# Minibinder mutations against a Mesorhizobium toxin

The target is a toxin from an unclassified Mesorhizobium, possibly a single domain of it.

Target sequence: MVLDKRAQDFVDEHSVPGNRFEDQWHGIEWLICRKPEKGLPRHPQEPSKFLLLVVTGYDLAGTKEVWVLYSYDDSDVVVHAVTFAPNKPETDE

Starting minibinder: SLRERLRRRLERVEREYREYIRDLERRARRGGPEGAEKAQMVREIRLLGLPEELDQARRVVDDPGKSDRKAEAWVRYVEEKLALIIKMFSIQ

A model of the two together, with the target as the first chain:
Amino acid sequence: MVLDKRAQDFVDEHSVPGNRFEDQWHGIEWLICRKPEKGLPRHPQEPSKFLLLVVTGYDLAGTKEVWVLYSYDDSDVVVHAVTFAPNKPETDE
Amino acid sequence: SLRERLRRRLERVEREYREYIRDLERRARRGGPEGAEKAQMVREIRLLGLPEELDQARRVVDDPGKSDRKAEAWVRYVEEKLALIIKMFSIQ
């Protein structure tokens, strides 16, 4: 797996030993290296060089939603961007 | 009023989203590898469901039973999500 400069910088900035993002990132990394086809898109007949993985955040777990933009081929996974995304506001208050 | 300012912010978000999607669709119609990439971006972006969330935000802003804090939180959420979409997909 190869991270673009922007993605590597984000991971380095937020991956602190023992924090929530470090554990999230290790799980994301494991997933897309083993099963890269699990990302989005949702059109099964059109292979894509361009996928968005959305990892849900949970306030109780102290985790933010993470978006991972990546591509893959038979040999490599390239991560183009990693970012936090805003959590959706609660609908029933 | 605050609710009227929030409605104008939502209208801006909706307009900017539609313009961004329209631009990507126009570039997709040019074809080739770049066109295929833009078409894929449109599909990925649509799966994020921002139009449905804009509709929800509008319902909250228009509901006098919802607090100003909640209405503002919804508007801020959709504003931040659109900004993130544009930032993340414009470099590709």
């Amino acid at each position: 797996m190869v991270l673009d400069k922007r993605a590597q910088d984000f991971v380095d900035e937020h991956s602190v030993p023992g924090n929530r993002f470090e554990d999230q990132w290790h799980g994301i990394e494991w997933l897309i290296c083993r099963k890269p086809e699990k990302g989005l898109p949702r059109h099964p007949q059109e292979p894509s060089k361009f996928l968005l993985l959305v990892v849900t955040g949970y306030d109780l777990a102290g985790t933010k939603e993470v978006w991972v933009l990546y591509s893959y081929d038979d040999s490599d996974v390239v991560v183009h961007a990693v970012t936090f995304a805003p959590n959706k506001p609660e609908t029933d208050e | 009023s605050l609710r009227e300012r929030l409605r104008r912010r939502l209208e801006r978000v909706e307009r900017e989203y539609r313009e961004y999607i329209r631009d990507l669709e126009r570039r997709a119609r040019r074809g080739g590898p770049e066109g295929a990439e833009k078409a894929q971006m449109v599909r990925e972006i649509r799966l994020l469901g921002l139009p449905e969330e804009l509709d929800q935000a509008r319902r909250v802003v228009d509901d006098p039973g919802k607090s100003d804090r909640k209405a503002e939180a919804w508007v801020r959420y959709v504003e931040e999500k659109l900004a993130l979409i544009i930032k993340m997909f414009s470099i590709q």

Every structure and binding outcome described here is computed, and none is measured.

## Helices 2 and 4 against the target's strands and loops

The double mutant L84P/M88A is predicted to have lower affinity than the starting design. Both positions lie on binder helix 4, where L84 rests against the target's W67, T83 and A85, and M88 reaches across its L52, W67, L69, A81 and T83. The mutant cannot be placed reliably on the target. Proline tends to break a helix and alanine removes most of methionine's hydrophobic surface, so either could be responsible.

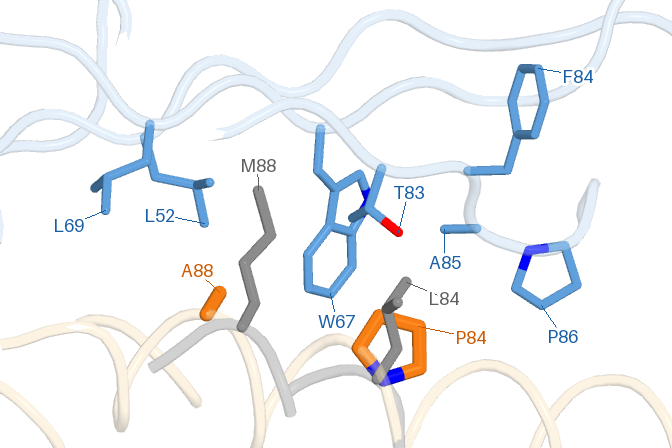
Binder mutations L84P and M88A near target W67, L69 and T83, with old side chains in gray, new ones in orange and target residues in blue. These views use one predicted model apiece and draw its polar contacts as dashes; the description keeps to bonds found in a majority of the models.

For Q40I, on binder helix 2, predicted binding holds steady. The glutamine hydrogen-bonds to target S48 and lies against target F50. Isoleucine cannot make that bond and meets the target's H43 and E46 instead, while binder E37 takes over F50 and binder R43 hydrogen-bonds to target H43. These new contacts may offset the loss, and the starting design remains the running best.

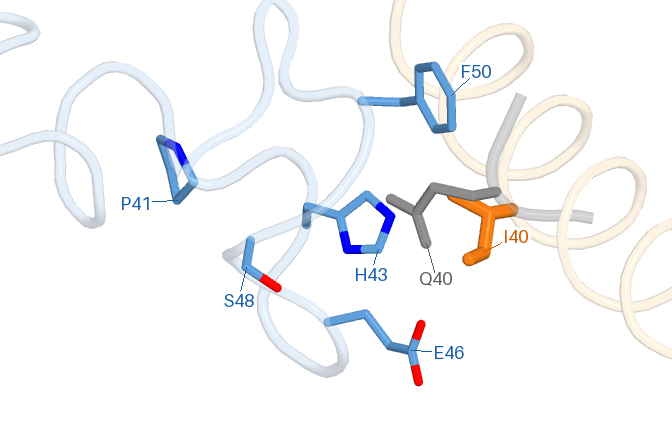
Q40I among target H43, E46, S48 and F50.

With K70R and K81E together, binding is expected to decrease relative to the running best. On binder helix 4, K70 touches target E93 and K81 lies against target W67, but the mutant has no dependable docked position. K70R keeps its charge whereas K81E reverses it, which makes the latter the likelier cause, though this pair cannot separate them.

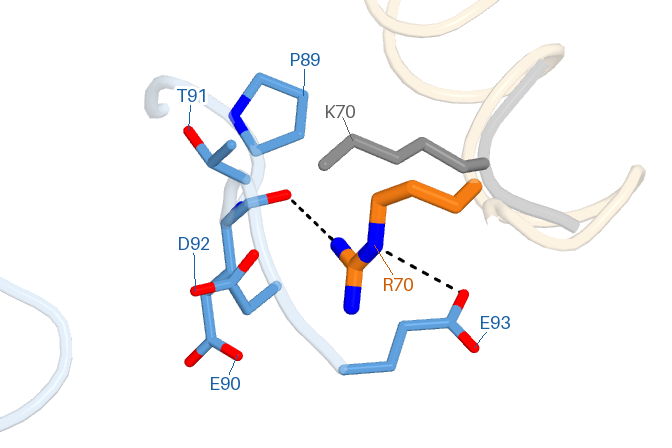
K70R beside the target's tail, from P89 to E93.

Carrying L84F, the binder is predicted to engage the target far less readily. Leucine fits against the target's W67, T83 and A85, and with phenylalanine the complex can no longer be modelled with confidence. Both side chains are hydrophobic, so the likely problem is a rigid ring too bulky for the space.

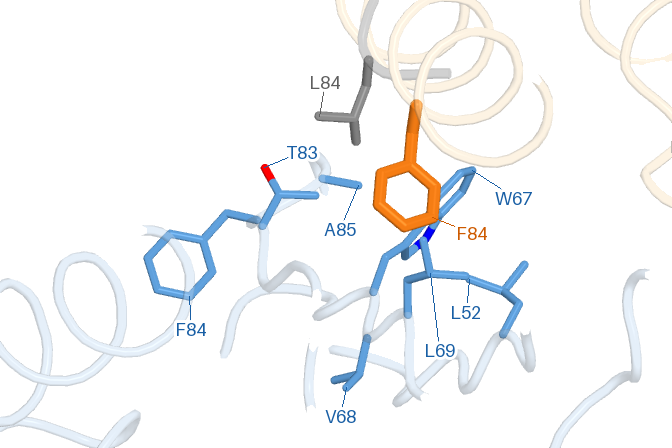
L84F facing target W67, T83 and A85.

The L47A/W74F mutant is judged inconsequential for predicted binding and is not kept. On binder helix 2, alanine gives up the leucine's contact with target R42. On helix 4, phenylalanine retains the tryptophan's contacts with target P89 and T91 but loses target K88, and elsewhere binder E37 picks up target F50. Neither large side chain appears essential at its full size.

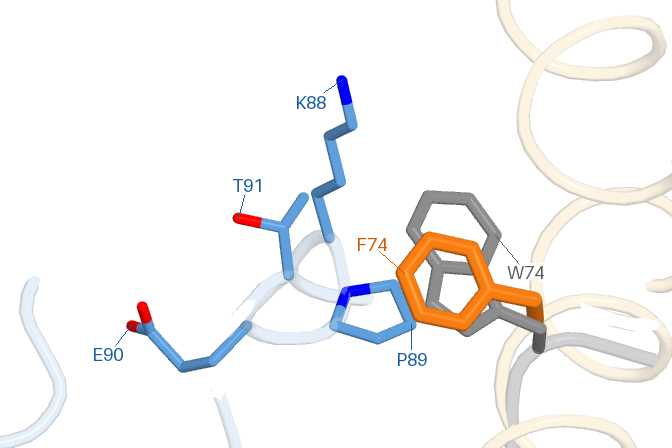
W74F alongside target K88, P89 and T91.

I91M, in the binder's terminal loop, is predicted to preserve affinity. Methionine lies against R6 on a target helix just as isoleucine does, and binder Q40 adds a contact with target H43. Either hydrophobic side chain seems to serve here, and the running best is unchanged.

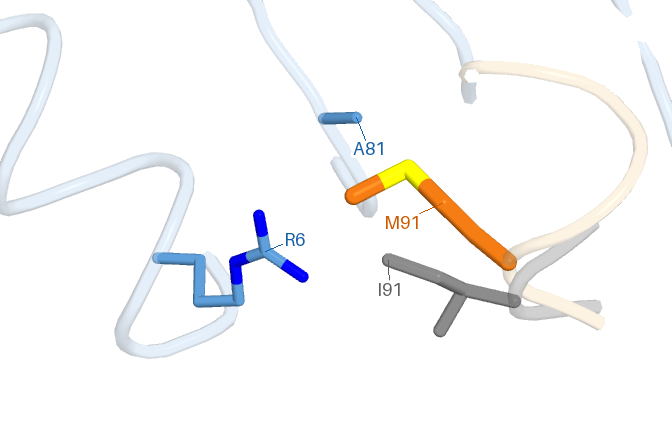
I91M near target R6 and A81.

## Helices 3 and 4 and the target's flanking loops

For Q56R/K87E, predicted binding is much higher, and this mutant becomes the running best. On binder helix 3, position 56 only grazes target T91 as either glutamine or arginine. On helix 4, K87 brushes target R6, whereas E87 has no lasting target contact. Binder Q40 now hydrogen-bonds to the backbone of target P41 and rests against the target's R42 and P44.

The mutated residues' own contacts do not explain so large a gain. Removing a positive charge near target R6 may relieve repulsion, and R56 may suit the target's acidic tail, but neither mutation is tested alone.

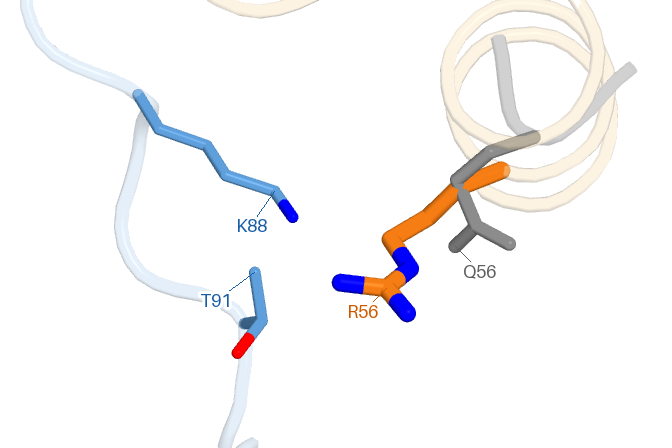
Q56R near target K88 and T91.

With L84M, binding is expected to fall below that of the new running best. Here binder L84 touches the target's W67 and A85, and methionine keeps both while also reaching T83. The added reach brings no benefit. Taken with L84F, this suggests a confined site that disfavors side chains longer or bulkier than leucine.

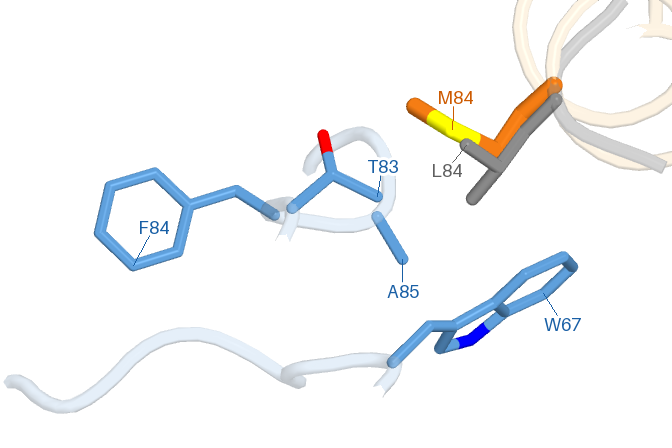
L84M against target W67, T83 and A85.

Given K81W and I85L, the binder is predicted to bind far less readily. The original residues sit a turn apart on binder helix 4, both against target W67, and the mutant finds no trustworthy placement. Tryptophan removes a charge and adds bulk, while leucine shifts the branch point of the side chain. Either could spoil the fit around that target ring.

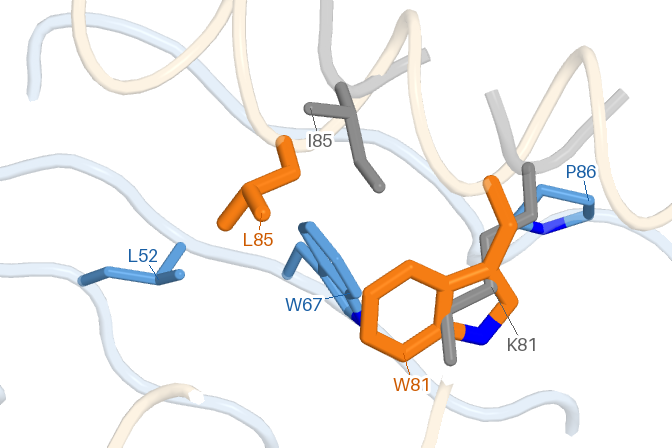
K81W and I85L near target L52, W67 and P86.

The predicted effect of E37R/Y77F is detrimental. On binder helix 2, E37 touches target H43, whereas arginine has no stable contact. On helix 4, F77 covers the same target stretch as tyrosine, P86 through P89. New contacts from binder L47 to target L40 and binder L84 to target T83 do not compensate. A positive charge may be unwelcome near the target's R42 and H43, although the missing tyrosine hydroxyl could also matter.

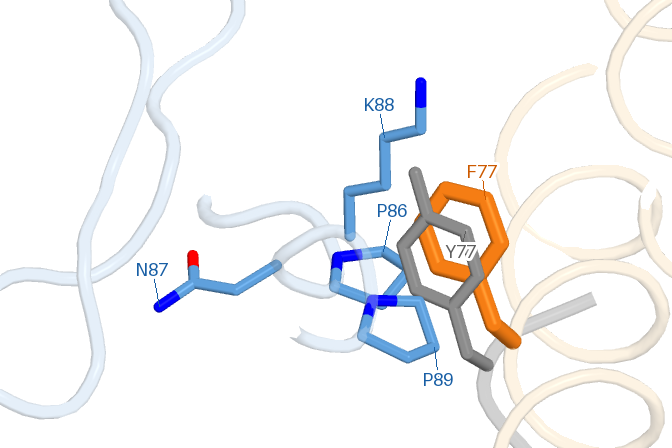
Y77F along target P86, N87, K88 and P89.

## Helix 1, helix 4 and the binder's C-terminus

E16R, on binder helix 1, is predicted to enhance affinity and is carried into the running best. Neither glutamate nor arginine makes a persistent target contact, and binder E44 loses a hydrogen bond to the backbone of target R42. The contacts therefore do not account for the gain, which might come from overall charge or from interactions within the binder.

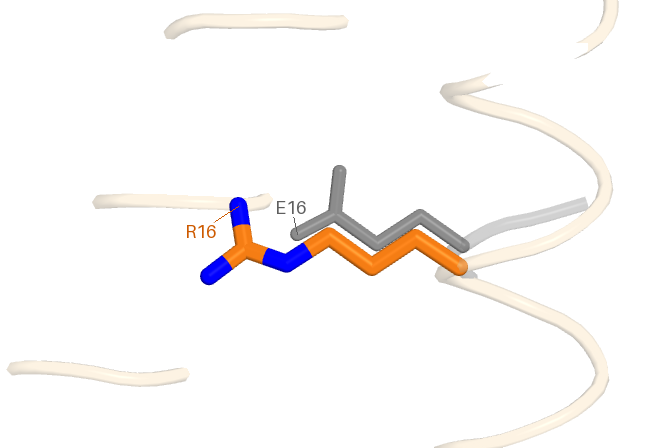
E16R, with no target residue close enough to be drawn.

For K81E alone, predicted binding is much lower. The binder's lysine lies against target W67, and with glutamate no reliable complex emerges. Lysine offers an aromatic ring both a long hydrocarbon chain and a positive charge, while glutamate is shorter and negative. This mutation could thus be enough to explain the earlier K70R/K81E result.

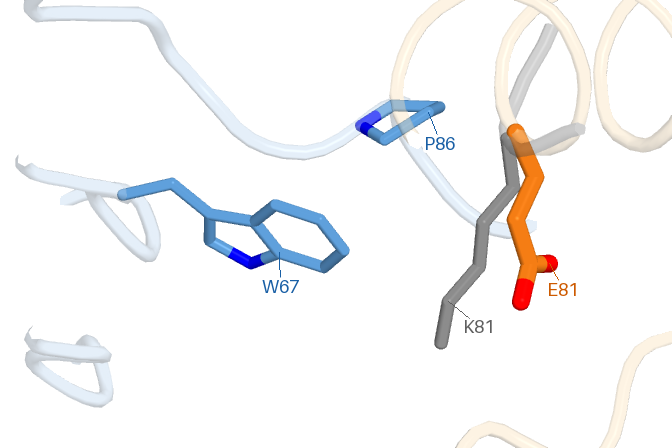
K81E beside target W67 and P86.

With F89S, at the end of binder helix 4, binding is expected to drop sharply relative to the running best. The phenylalanine only skims the target's R42 and L52, and serine keeps just the light touch on R42. Binder E44 gains a salt bridge with target R42 but leaves target L40, and binder E37 loses target R42. The penalty exceeds what the ring's own contacts suggest, so it may help hold neighboring binder residues in position.

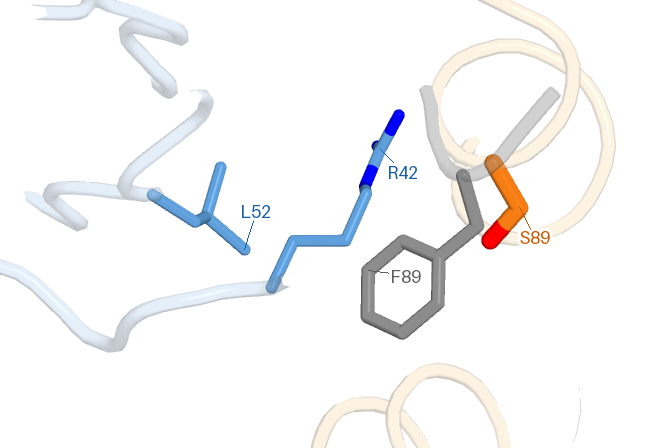
F89S near target R42 and L52.

Carrying K81G, the binder is predicted to attach far less readily. Glycine removes the side chain that meets target W67, and the docking again becomes uncertain. Since glycine brings no negative charge, losing the lysine appears harmful in itself, though glycine may also loosen helix 4.

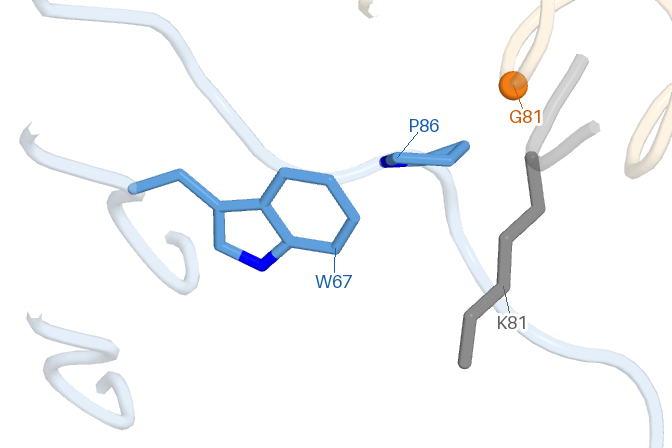
K81G near target W67 and P86.

The verdict on I91M/Q92W, in the binder's terminal loop, is a large predicted loss. In the running best, I91 touches target L69 and hydrogen-bonds through its backbone to target R42, while Q92 lightly meets the target's R42 and F50. In the mutant, W92 occupies the target's F50 and L69, and M91 lies against its R6 and A81 without the backbone bond.

Binder E87 gains a salt bridge to target R6. However, binder E37 trades the target's R42 and H43 for F50, and binder Q40 loses its bond to target P41. I91M was neutral earlier, which casts suspicion on the tryptophan, but that was in a different background. The new hydrophobic contacts seem to cost the binder its hold on the loop around target R42.

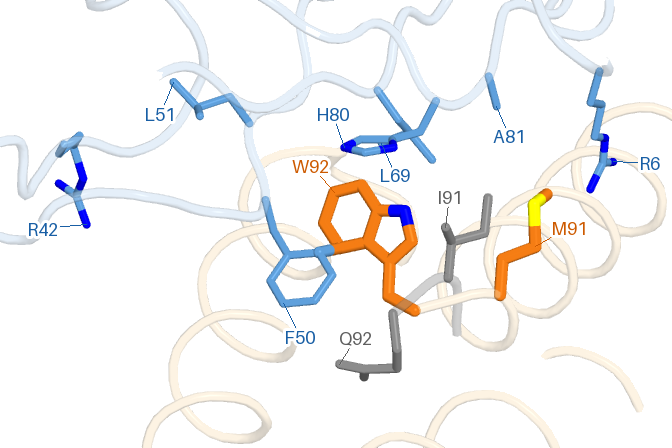
I91M and Q92W among target R6, R42, F50, L69 and A81.

## The target's L40 loop and W67 patch

E44N/L84V is predicted to enhance affinity and becomes the running best. On binder helix 2, N44 keeps the glutamate's contact with target L40 and hydrogen-bonds to the backbone of target P41, a bond that binder Q40 gives up. Binder L48 also reaches target L40. On helix 4, V84 retains the target's W67 and A85 but loses T83. A neutral amide suits an exposed backbone, and a compact valine is consistent with limited room at position 84, but the gain cannot be assigned to either alone.

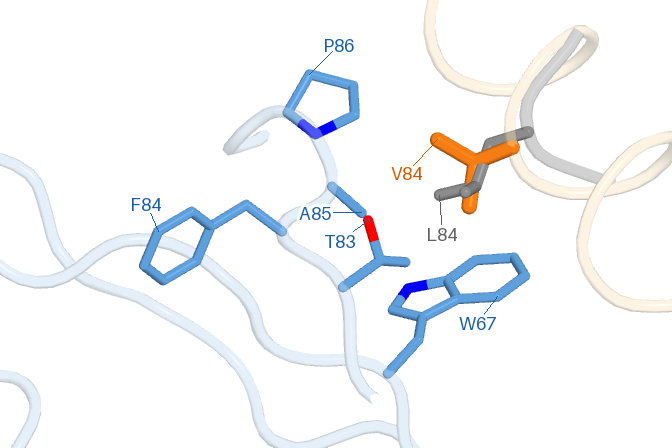
L84V near target W67, T83 and A85.

For K81Y, predicted binding is lower than for the running best. In this background the binder's lysine only brushes the target's W67 and P86, and tyrosine presses more fully against both. Binder E53 gains a salt bridge with target K88, while binder L48 loses target L40. Closer aromatic contact does not replace lysine, whose combination of positive charge and flexibility is missing from every substitute tried.

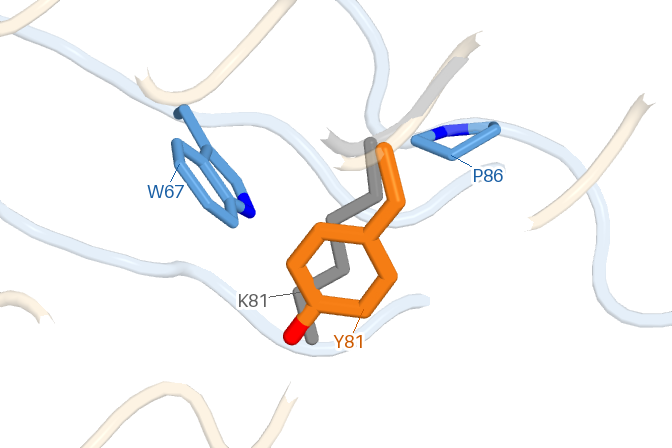
K81Y against target W67 and P86.

## The whole interface

The best design overall carries E16R, E44N, Q56R, L84V and K87E. It is predicted to bind far better than the starting design, and its interface is modelled with confidence.

Final sequence: SLRERLRRRLERVERRYREYIRDLERRARRGGPEGAEKAQMVRNIRLLGLPEELDRARRVVDDPGKSDRKAEAWVRYVEEKLAVIIEMFSIQ

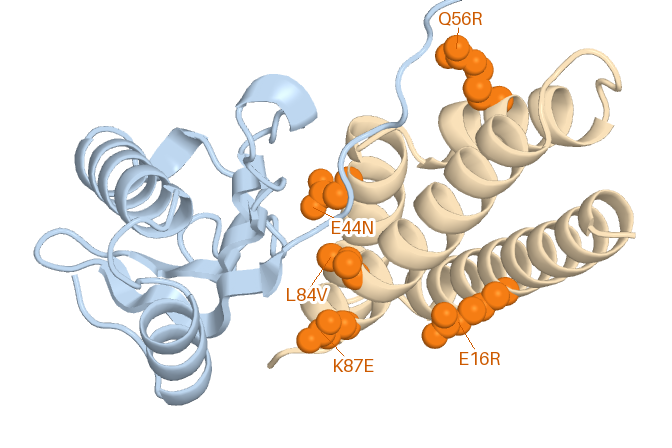
The final complex, with the target in pale blue, the binder in pale orange and the side chains that differ from the start as orange spheres.

The predictions favor hydrophobic cover for the target's strands around W67, supplied by binder L48, V84, I85 and M88, with M88 also reaching the target's L69, A81 and T83. Binder position 84 does best with a compact aliphatic residue, valine or leucine, and position 81 with lysine. Along the target's P86 to P89 stretch, the favored design lays the aromatic rings of binder Y77 and W74, with phenylalanine apparently tolerated at 74.

At the target loop from L40 to P44, the predictions favor polar partners: binder E37 and Q40 against target R42, and binder N44 bonded to the backbone of target P41. The backbones of binder M88, F89 and I91 also hydrogen-bond to target R42, and the ring at 89 is worth keeping. Binder R16 is favored, as is the R56/E87 pair, although direct contacts explain little of either gain.

The predictions argue against long or bulky side chains at binder position 84, replacing K81, and serine at 89. Proline at 84, alanine at 88, arginine at 37 and tryptophan at 92 are also suspect, though each appears only alongside another mutation. Added contacts alone are a poor guide on this target, especially when they pull the binder away from the loop around target R42.